Interviewer: An aspartate just past a helix stands out at this site, with a stretch of the binder's CDR2 gathered around it. The target is an addiction module antitoxin from Coriobacteriia, possibly a single domain: MTSGAAKQLQSLDRKTLLLVSELIERLDGCENPCMLPNAKKLQGVKNGWRWRSGTYRVLGTVDGSRITIEVFKIGHRRDVYRGL

The starting binder is a nanobody, numbered sequentially rather than by an antibody scheme: QVQLQESGGGLVQAGGSLRLSCAASGSLSKILYMGWYRQAPGKEREFVATIFSRRISAYADSVKGRFTISRDNAKNTVYLQMNSLKPEDTAVYYCAVLLLLPSPERPREQYWGQGTQVTVSS

Predicted structure:
């Protein structure tokens, strides 16, 4: 189930793959990723955070300097309504 | 063109620890992730853990809190520290690497190691 993040990277087009890769590098290099302008704390999830870039989001938990990714959510909101 | 060399498997008693290593070499482009999958006899290969960067990783629910994935970027090596091992962890563990390729038509490729056996006795 948490394999979804790795599987999603295998299916992205190149443009989106590069954007996700750049976000990952930014999160890795940032002193406090929770203070980034694109960060939002998730309600109901202990230490849960979401980072958004364009039409995609990275959701995970933060424990000190470590980030555990739970899912990449990719796609426009309209695409979500049309796709399963 | 990419070689993955796994090591660290073996036989250990329940409650014990093992550390797996996998070194990647060859024509390496940008590494999107390195990780571990496992396959027990009669079961499908399942996800264990991936590492996207030094501090960003993902884990299967069954191993969270017991396994830790890490990497040494200078050596292009991924490690899996396995603590509090259970008989249910018995499997062949496979290293996996996903590369970003320069070609727009083939933007990524995943490589697999040959596997290393981990056996946890009661």

How do they meet?

Designer: That aspartate is the target's Asp28. CDR2 also covers the target's Ile24 and pairs backbones with the strand around Ile69, while CDR1 and CDR3 reach its Leu9, Gln10 and Leu17. All structures and binding outcomes here are computed, not measured.

Interviewer: Is the binder substitution Tyr59Leu an upgrade?

Designer: No, more of a sidegrade in predicted binding. The CDR2 tyrosine only grazes the target's Thr2 and Thr68, and leucine grazes just Thr68, so little seems at stake. The start remains the running best.

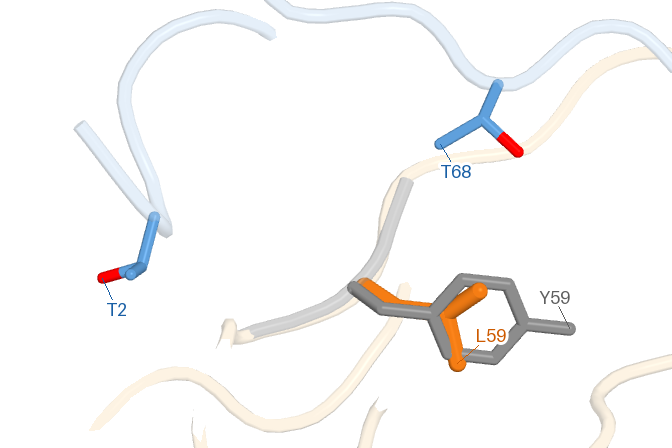
Tyr59Leu near target Thr2 and Thr68, with the old side chain gray, the new one orange and target residues blue. Each close-up shows one of several predicted models, with close polar atoms joined by dashes; the discussion ignores those that don't recur across predictions.

Interviewer: Is Ser57Ala harmful or helpful?

Designer: Neither, the model suggests. This position pairs with the target's Ile67 and Ile69 through backbone hydrogen bonds, which alanine makes too. Serine stays.

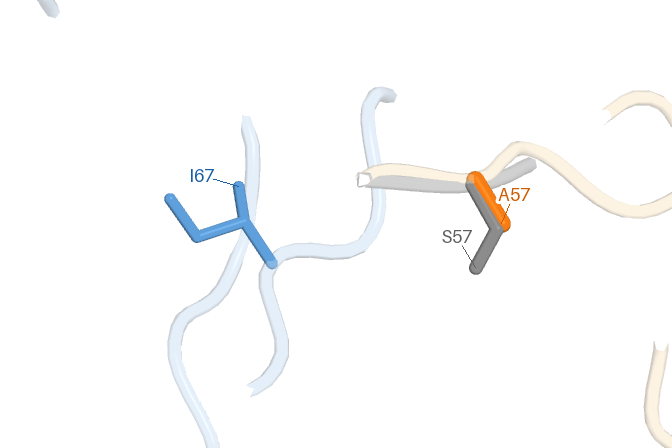
Ser57Ala beside target Ile67.

Interviewer: What's the likely effect of Leu101Gly?

Designer: Likely a gain in binding, making this the running best. Both residues hydrogen-bond to the target's Arg14 through their backbone, and the binder's Leu100 now also rests against Arg14. Glycine's flexibility may let CDR3 settle more comfortably.

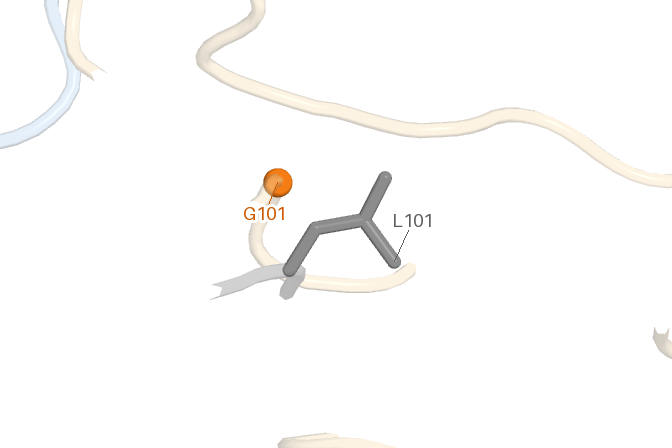
Leu101Gly, with no target residue close enough to be drawn.

Interviewer: How should Leu32Thr, Ser53Asp and Arg108Val together compare with the running best?

Designer: Binding is likely much impaired, so they are dropped. Thr32 loses leucine's hold on the target's Leu17. Asp53 replaces a hydrogen bond to the target's Asp28 with a nearby like charge, and Val108 gives up arginine's bonds to the backbone of the target's Gln10 and Leu12. Repulsion is a plausible culprit, but no substitution is isolated.

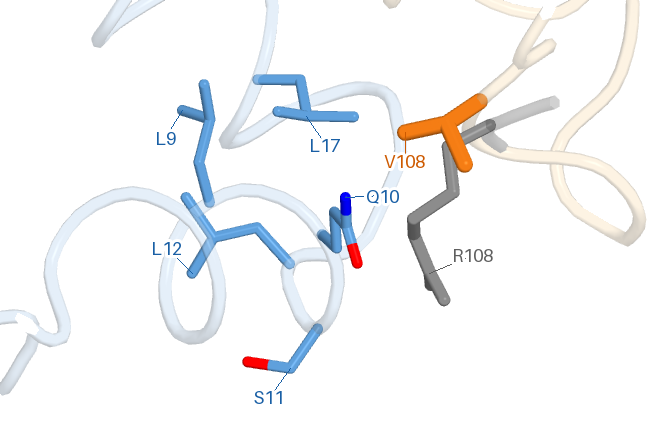
Arg108Val near target Gln10, Leu12 and Leu17.

Interviewer: Does the Leu32Ile mutant outperform the running best?

Designer: No, predicted performance is on par. Both greasy side chains lie against the target's Leu17, which appears to accept either shape. Leucine stays.

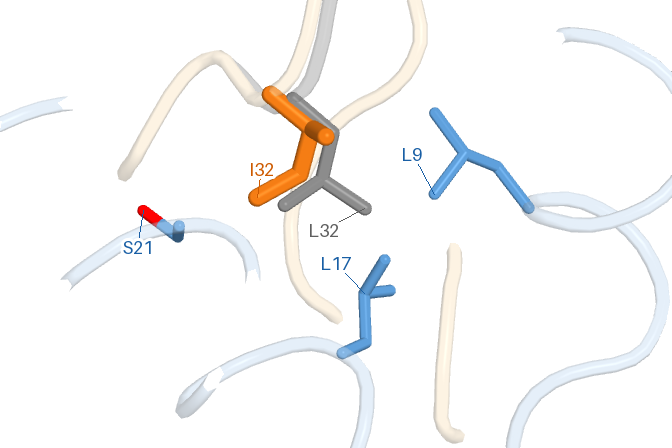
Leu32Ile beside target Leu9, Leu17 and Ser21.

Interviewer: Verdict on Tyr59Pro, Arg108Ser and Glu109Tyr?

Designer: Beneficial, by prediction, and all are carried forward. Pro59 sits against the target's Glu70, where tyrosine only brushed the target. Ser108 loses the bonds to the target's Gln10 and Leu12, so those look dispensable, and position 109 makes no lasting contact either way. The binder's Leu98 and Pro107 gain packing on Gln10 and Asp13, respectively. This mutant alone cannot apportion the credit.

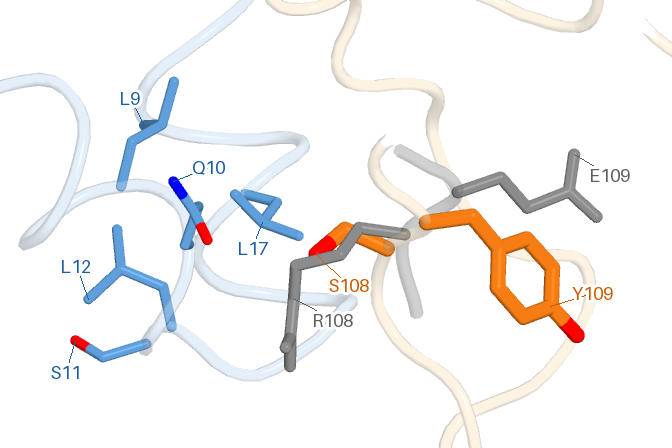
Arg108Ser and Glu109Tyr near target Gln10, Leu12 and Leu17.

Interviewer: Are Tyr33Phe, Leu100Ser and Gly101Ala an upgrade?

Designer: No, a steep predicted downgrade. Without the hydroxyl, Phe33 cannot hydrogen-bond to the target's Gln10. Ser100 gives up leucine's packing across the target's Arg14, Leu17 and Leu18, and Ala101 loses the backbone bond to Arg14. Any of these could contribute, and none is kept.

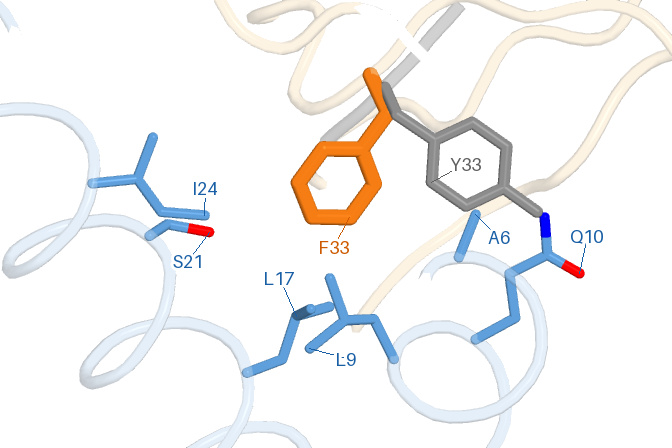
Tyr33Phe among target Ala6, Leu9, Gln10 and Leu17.

Interviewer: Are Leu32Ile, Ser53Lys and Ile56Val harmful or helpful?

Designer: Apparently neither, as modelled, so the running best stands. Ile32 still meets the target's Leu17. Lys53 leans on the target's Asp28 without serine's hydrogen bond, and the smaller Val56 keeps most of isoleucine's contacts but loses the target's Val71. Small gains and losses may cancel.

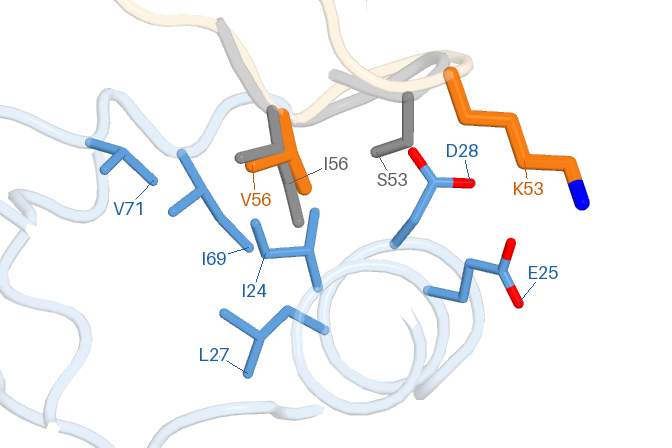
Ile56Val and Ser53Lys near target Ile24, Asp28, Ile69 and Val71.

Interviewer: What's the likely effect of Phe52Val, Ile56Trp and Ser108Leu?

Designer: Likely a large loss in binding, so they are set aside. No reliable bound arrangement emerges, leaving the new contacts unknown. Phe52 and Ile56 both cover the target's Ile24 in the running best, and shrinking one while greatly enlarging the other may spoil that fit.

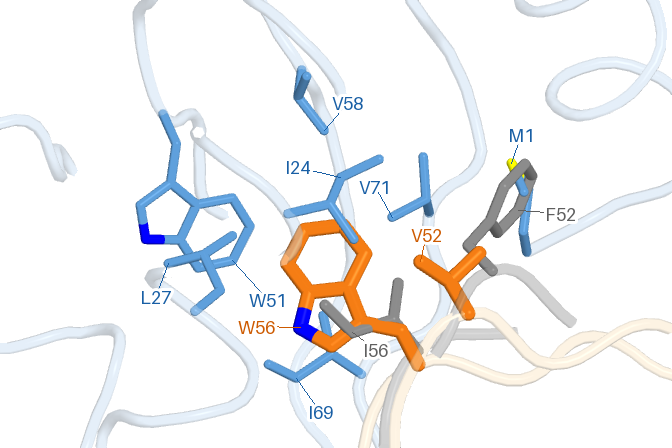
Ile56Trp and Phe52Val with target Ile24, Leu27, Ile69 and Val71.

Interviewer: What is expected of Leu32Ile alone on the present running best?

Designer: Likely comparable binding, and it isn't adopted. Contact with the target's Leu17 persists, while the binder's Phe52 trades the target's Ala5 for Val71.

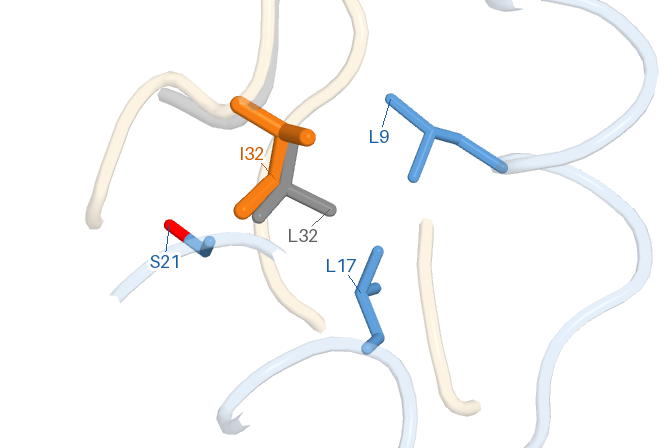
Leu32Ile near target Leu9, Leu17 and Ser21.

Interviewer: Does the Ala58Arg mutant outperform the running best?

Designer: No, it underperforms in the prediction. Alanine hardly reaches the target's Val71, whereas arginine lies against both Val71 and Phe72. But the binder's Tyr33 loses the target's Leu9. A long, charged side chain may suit this hydrophobic spot poorly, so alanine stays.

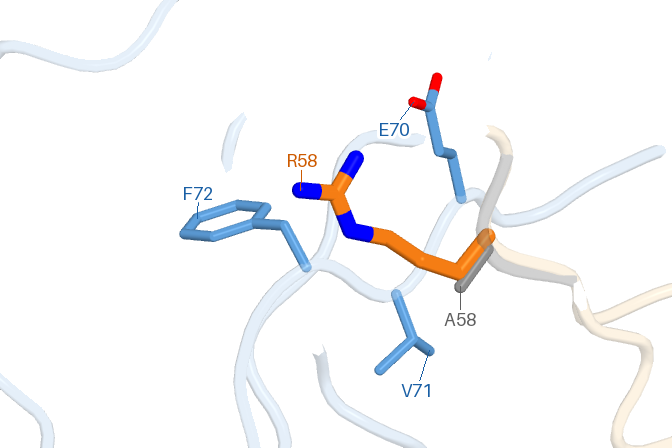
Ala58Arg beside target Glu70, Val71 and Phe72.

Interviewer: Verdict on Pro59Leu?

Designer: Detrimental to predicted binding. Proline's contact with the target's Glu70 disappears, and leucine finds no stable replacement. Proline stays.

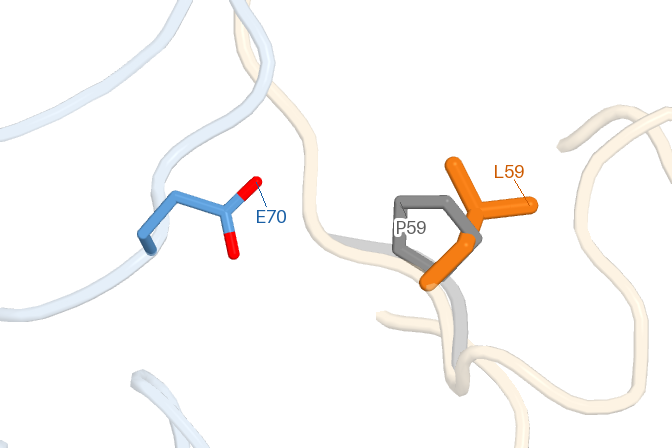
Pro59Leu beside target Glu70.

Interviewer: Is the reversion Pro59Tyr an upgrade?

Designer: No, a computed downgrade. Tyrosine also loses the target's Glu70 and merely skims Thr2 and Thr68. This isolates proline as a contributor to the earlier gain, perhaps through its compact fit or by stiffening the binder's backbone. It is retained.

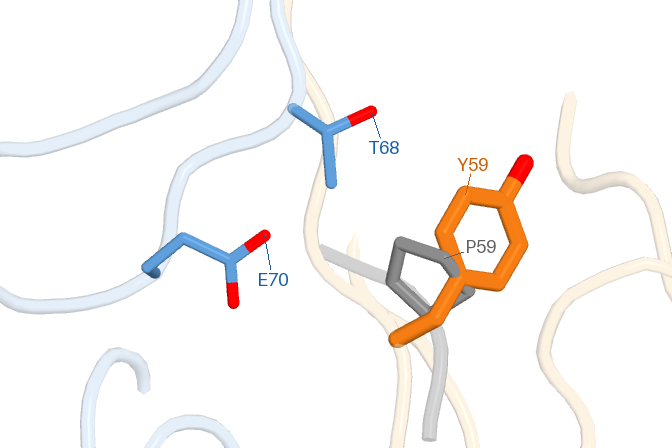
Pro59Tyr near target Thr68 and Glu70.

Interviewer: Are Leu32Ile, Phe52Leu and Ser53Lys harmful or helpful?

Designer: Helpful, the model suggests, and this becomes the running best. Ile32 now reaches the target's Leu9 as well as Leu17. Leu52 lets go of the target's Ala5 but keeps Leu9 and Ile24. Lys53 trades serine's hydrogen bond to the target's Asp28 for a salt bridge with Glu25, lying along Ile24 and Asp28. The binder's Tyr37 also takes over from Gln110 in bonding to the target's Gln10. The smaller residue at 52 may help lysine settle, though that is untested alone.

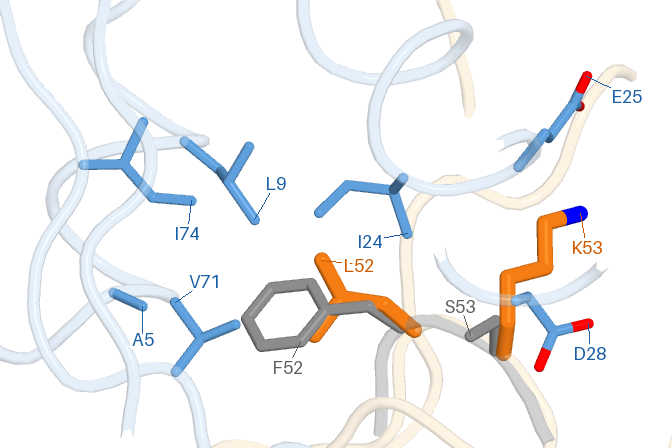
Phe52Leu and Ser53Lys near target Leu9, Ile24, Glu25 and Asp28.

Interviewer: What's the likely effect of Ile32Tyr, Lys53Asn and Leu100Tyr?

Designer: Likely a severe loss in binding, and none is kept. The model cannot place this mutant with confidence. Asparagine cannot form lysine's salt bridge, and the tyrosines might crowd the target's Leu17, but that is inferred from the old contacts.

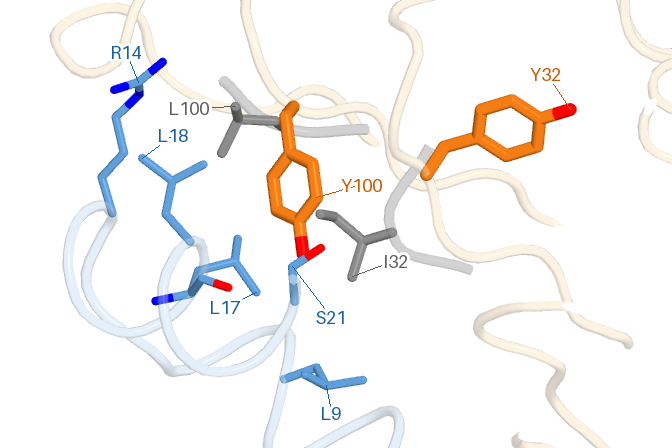
Leu100Tyr and Ile32Tyr laid onto the earlier design's pose, near target Arg14, Leu17 and Leu18.

Interviewer: How should Ile32Leu, Arg54Lys and Gly101Thr compare with the running best?

Designer: Binding is likely much impaired, so they are discarded. Lys54 and Thr101 keep the backbone bonds to the target's Asp28 and Arg14, respectively. However, the binder's Leu32 and Leu52 both lose the target's Leu9, and its Tyr37 loses Gln10. Those changes don't clearly explain so large a drop.

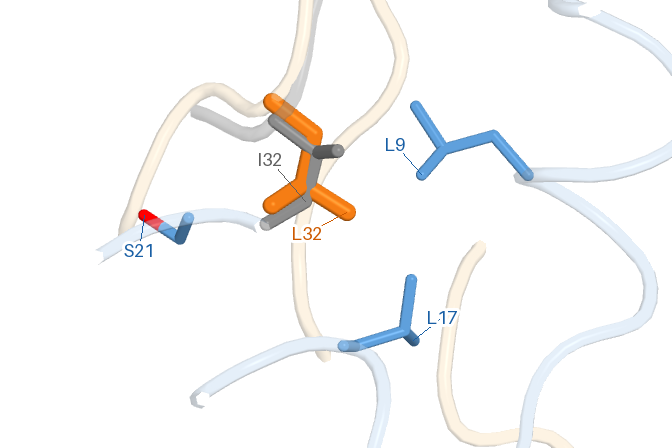
Ile32Leu beside target Leu9, Leu17 and Ser21.

Interviewer: Does the Lys53His mutant outperform the running best?

Designer: No, it is predicted to underperform. Histidine, shorter and mostly uncharged, still touches the target's Glu25 and Asp28 but loses the salt bridge and the packing on Ile24. The binder's Ile32 and Leu52 also slip off the target's Leu9. Lysine's reach and charge both seem useful, so it stays.

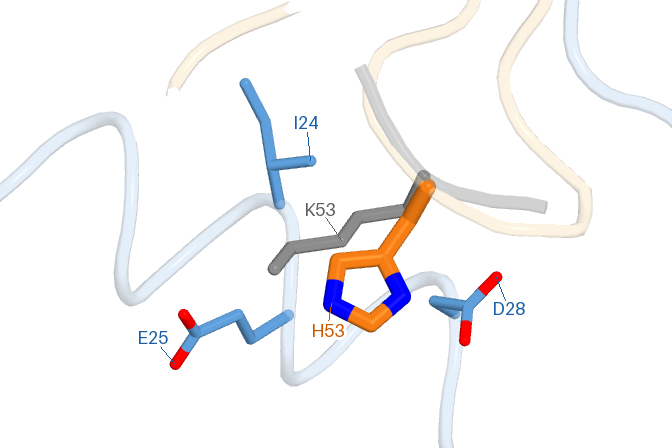
Lys53His beside target Ile24, Glu25 and Asp28.

Interviewer: Which design comes out best overall?

Designer: The one carrying Leu32Ile, Phe52Leu, Ser53Lys, Tyr59Pro, Leu101Gly, Arg108Ser and Glu109Tyr. It has a confidently modelled interface and is predicted to bind far better than the start: QVQLQESGGGLVQAGGSLRLSCAASGSLSKIIYMGWYRQAPGKEREFVATILKRRISAPADSVKGRFTISRDNAKNTVYLQMNSLKPEDTAVYYCAVLLLGPSPERPSYQYWGQGTQVTVSS

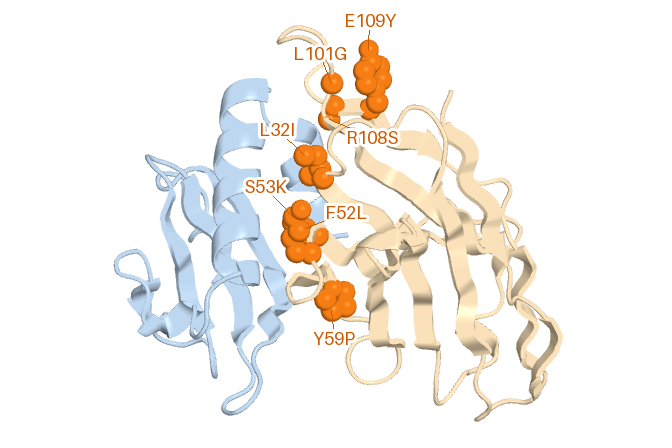
The final complex, with the target pale blue, the binder pale orange and side chains that differ from the start as orange spheres.

Interviewer: What does this target want from a binder?

Designer: The predictions favor medium-sized hydrophobic side chains at binder positions 32, 52, 56 and 100, covering the target's Leu9, Leu17, Leu18 and Ile24. Beside the acidic Glu25 and Asp28, they favor a long, positive residue at 53, joining the binder's Lys30 in pairing with Glu25. The binder's Tyr33 and Tyr37 supply hydrogen bonds to the target's Gln10.

Backbone bonds carry much of the rest, with binder residues 54 to 57 holding the target's Asp28 and the strand through Ile69. The predictions prefer proline at 59 against the target's Glu70, and glycine at 101 by its Arg14.

They disfavor arginine at 58, leucine or tyrosine at 59, and histidine at 53. Less certainly, since these substitutions come in groups, they argue against an acid at 53, small polar residues at 32 or 100, losing the hydroxyl at 33, and bulky aromatics at 32, 56 or 100.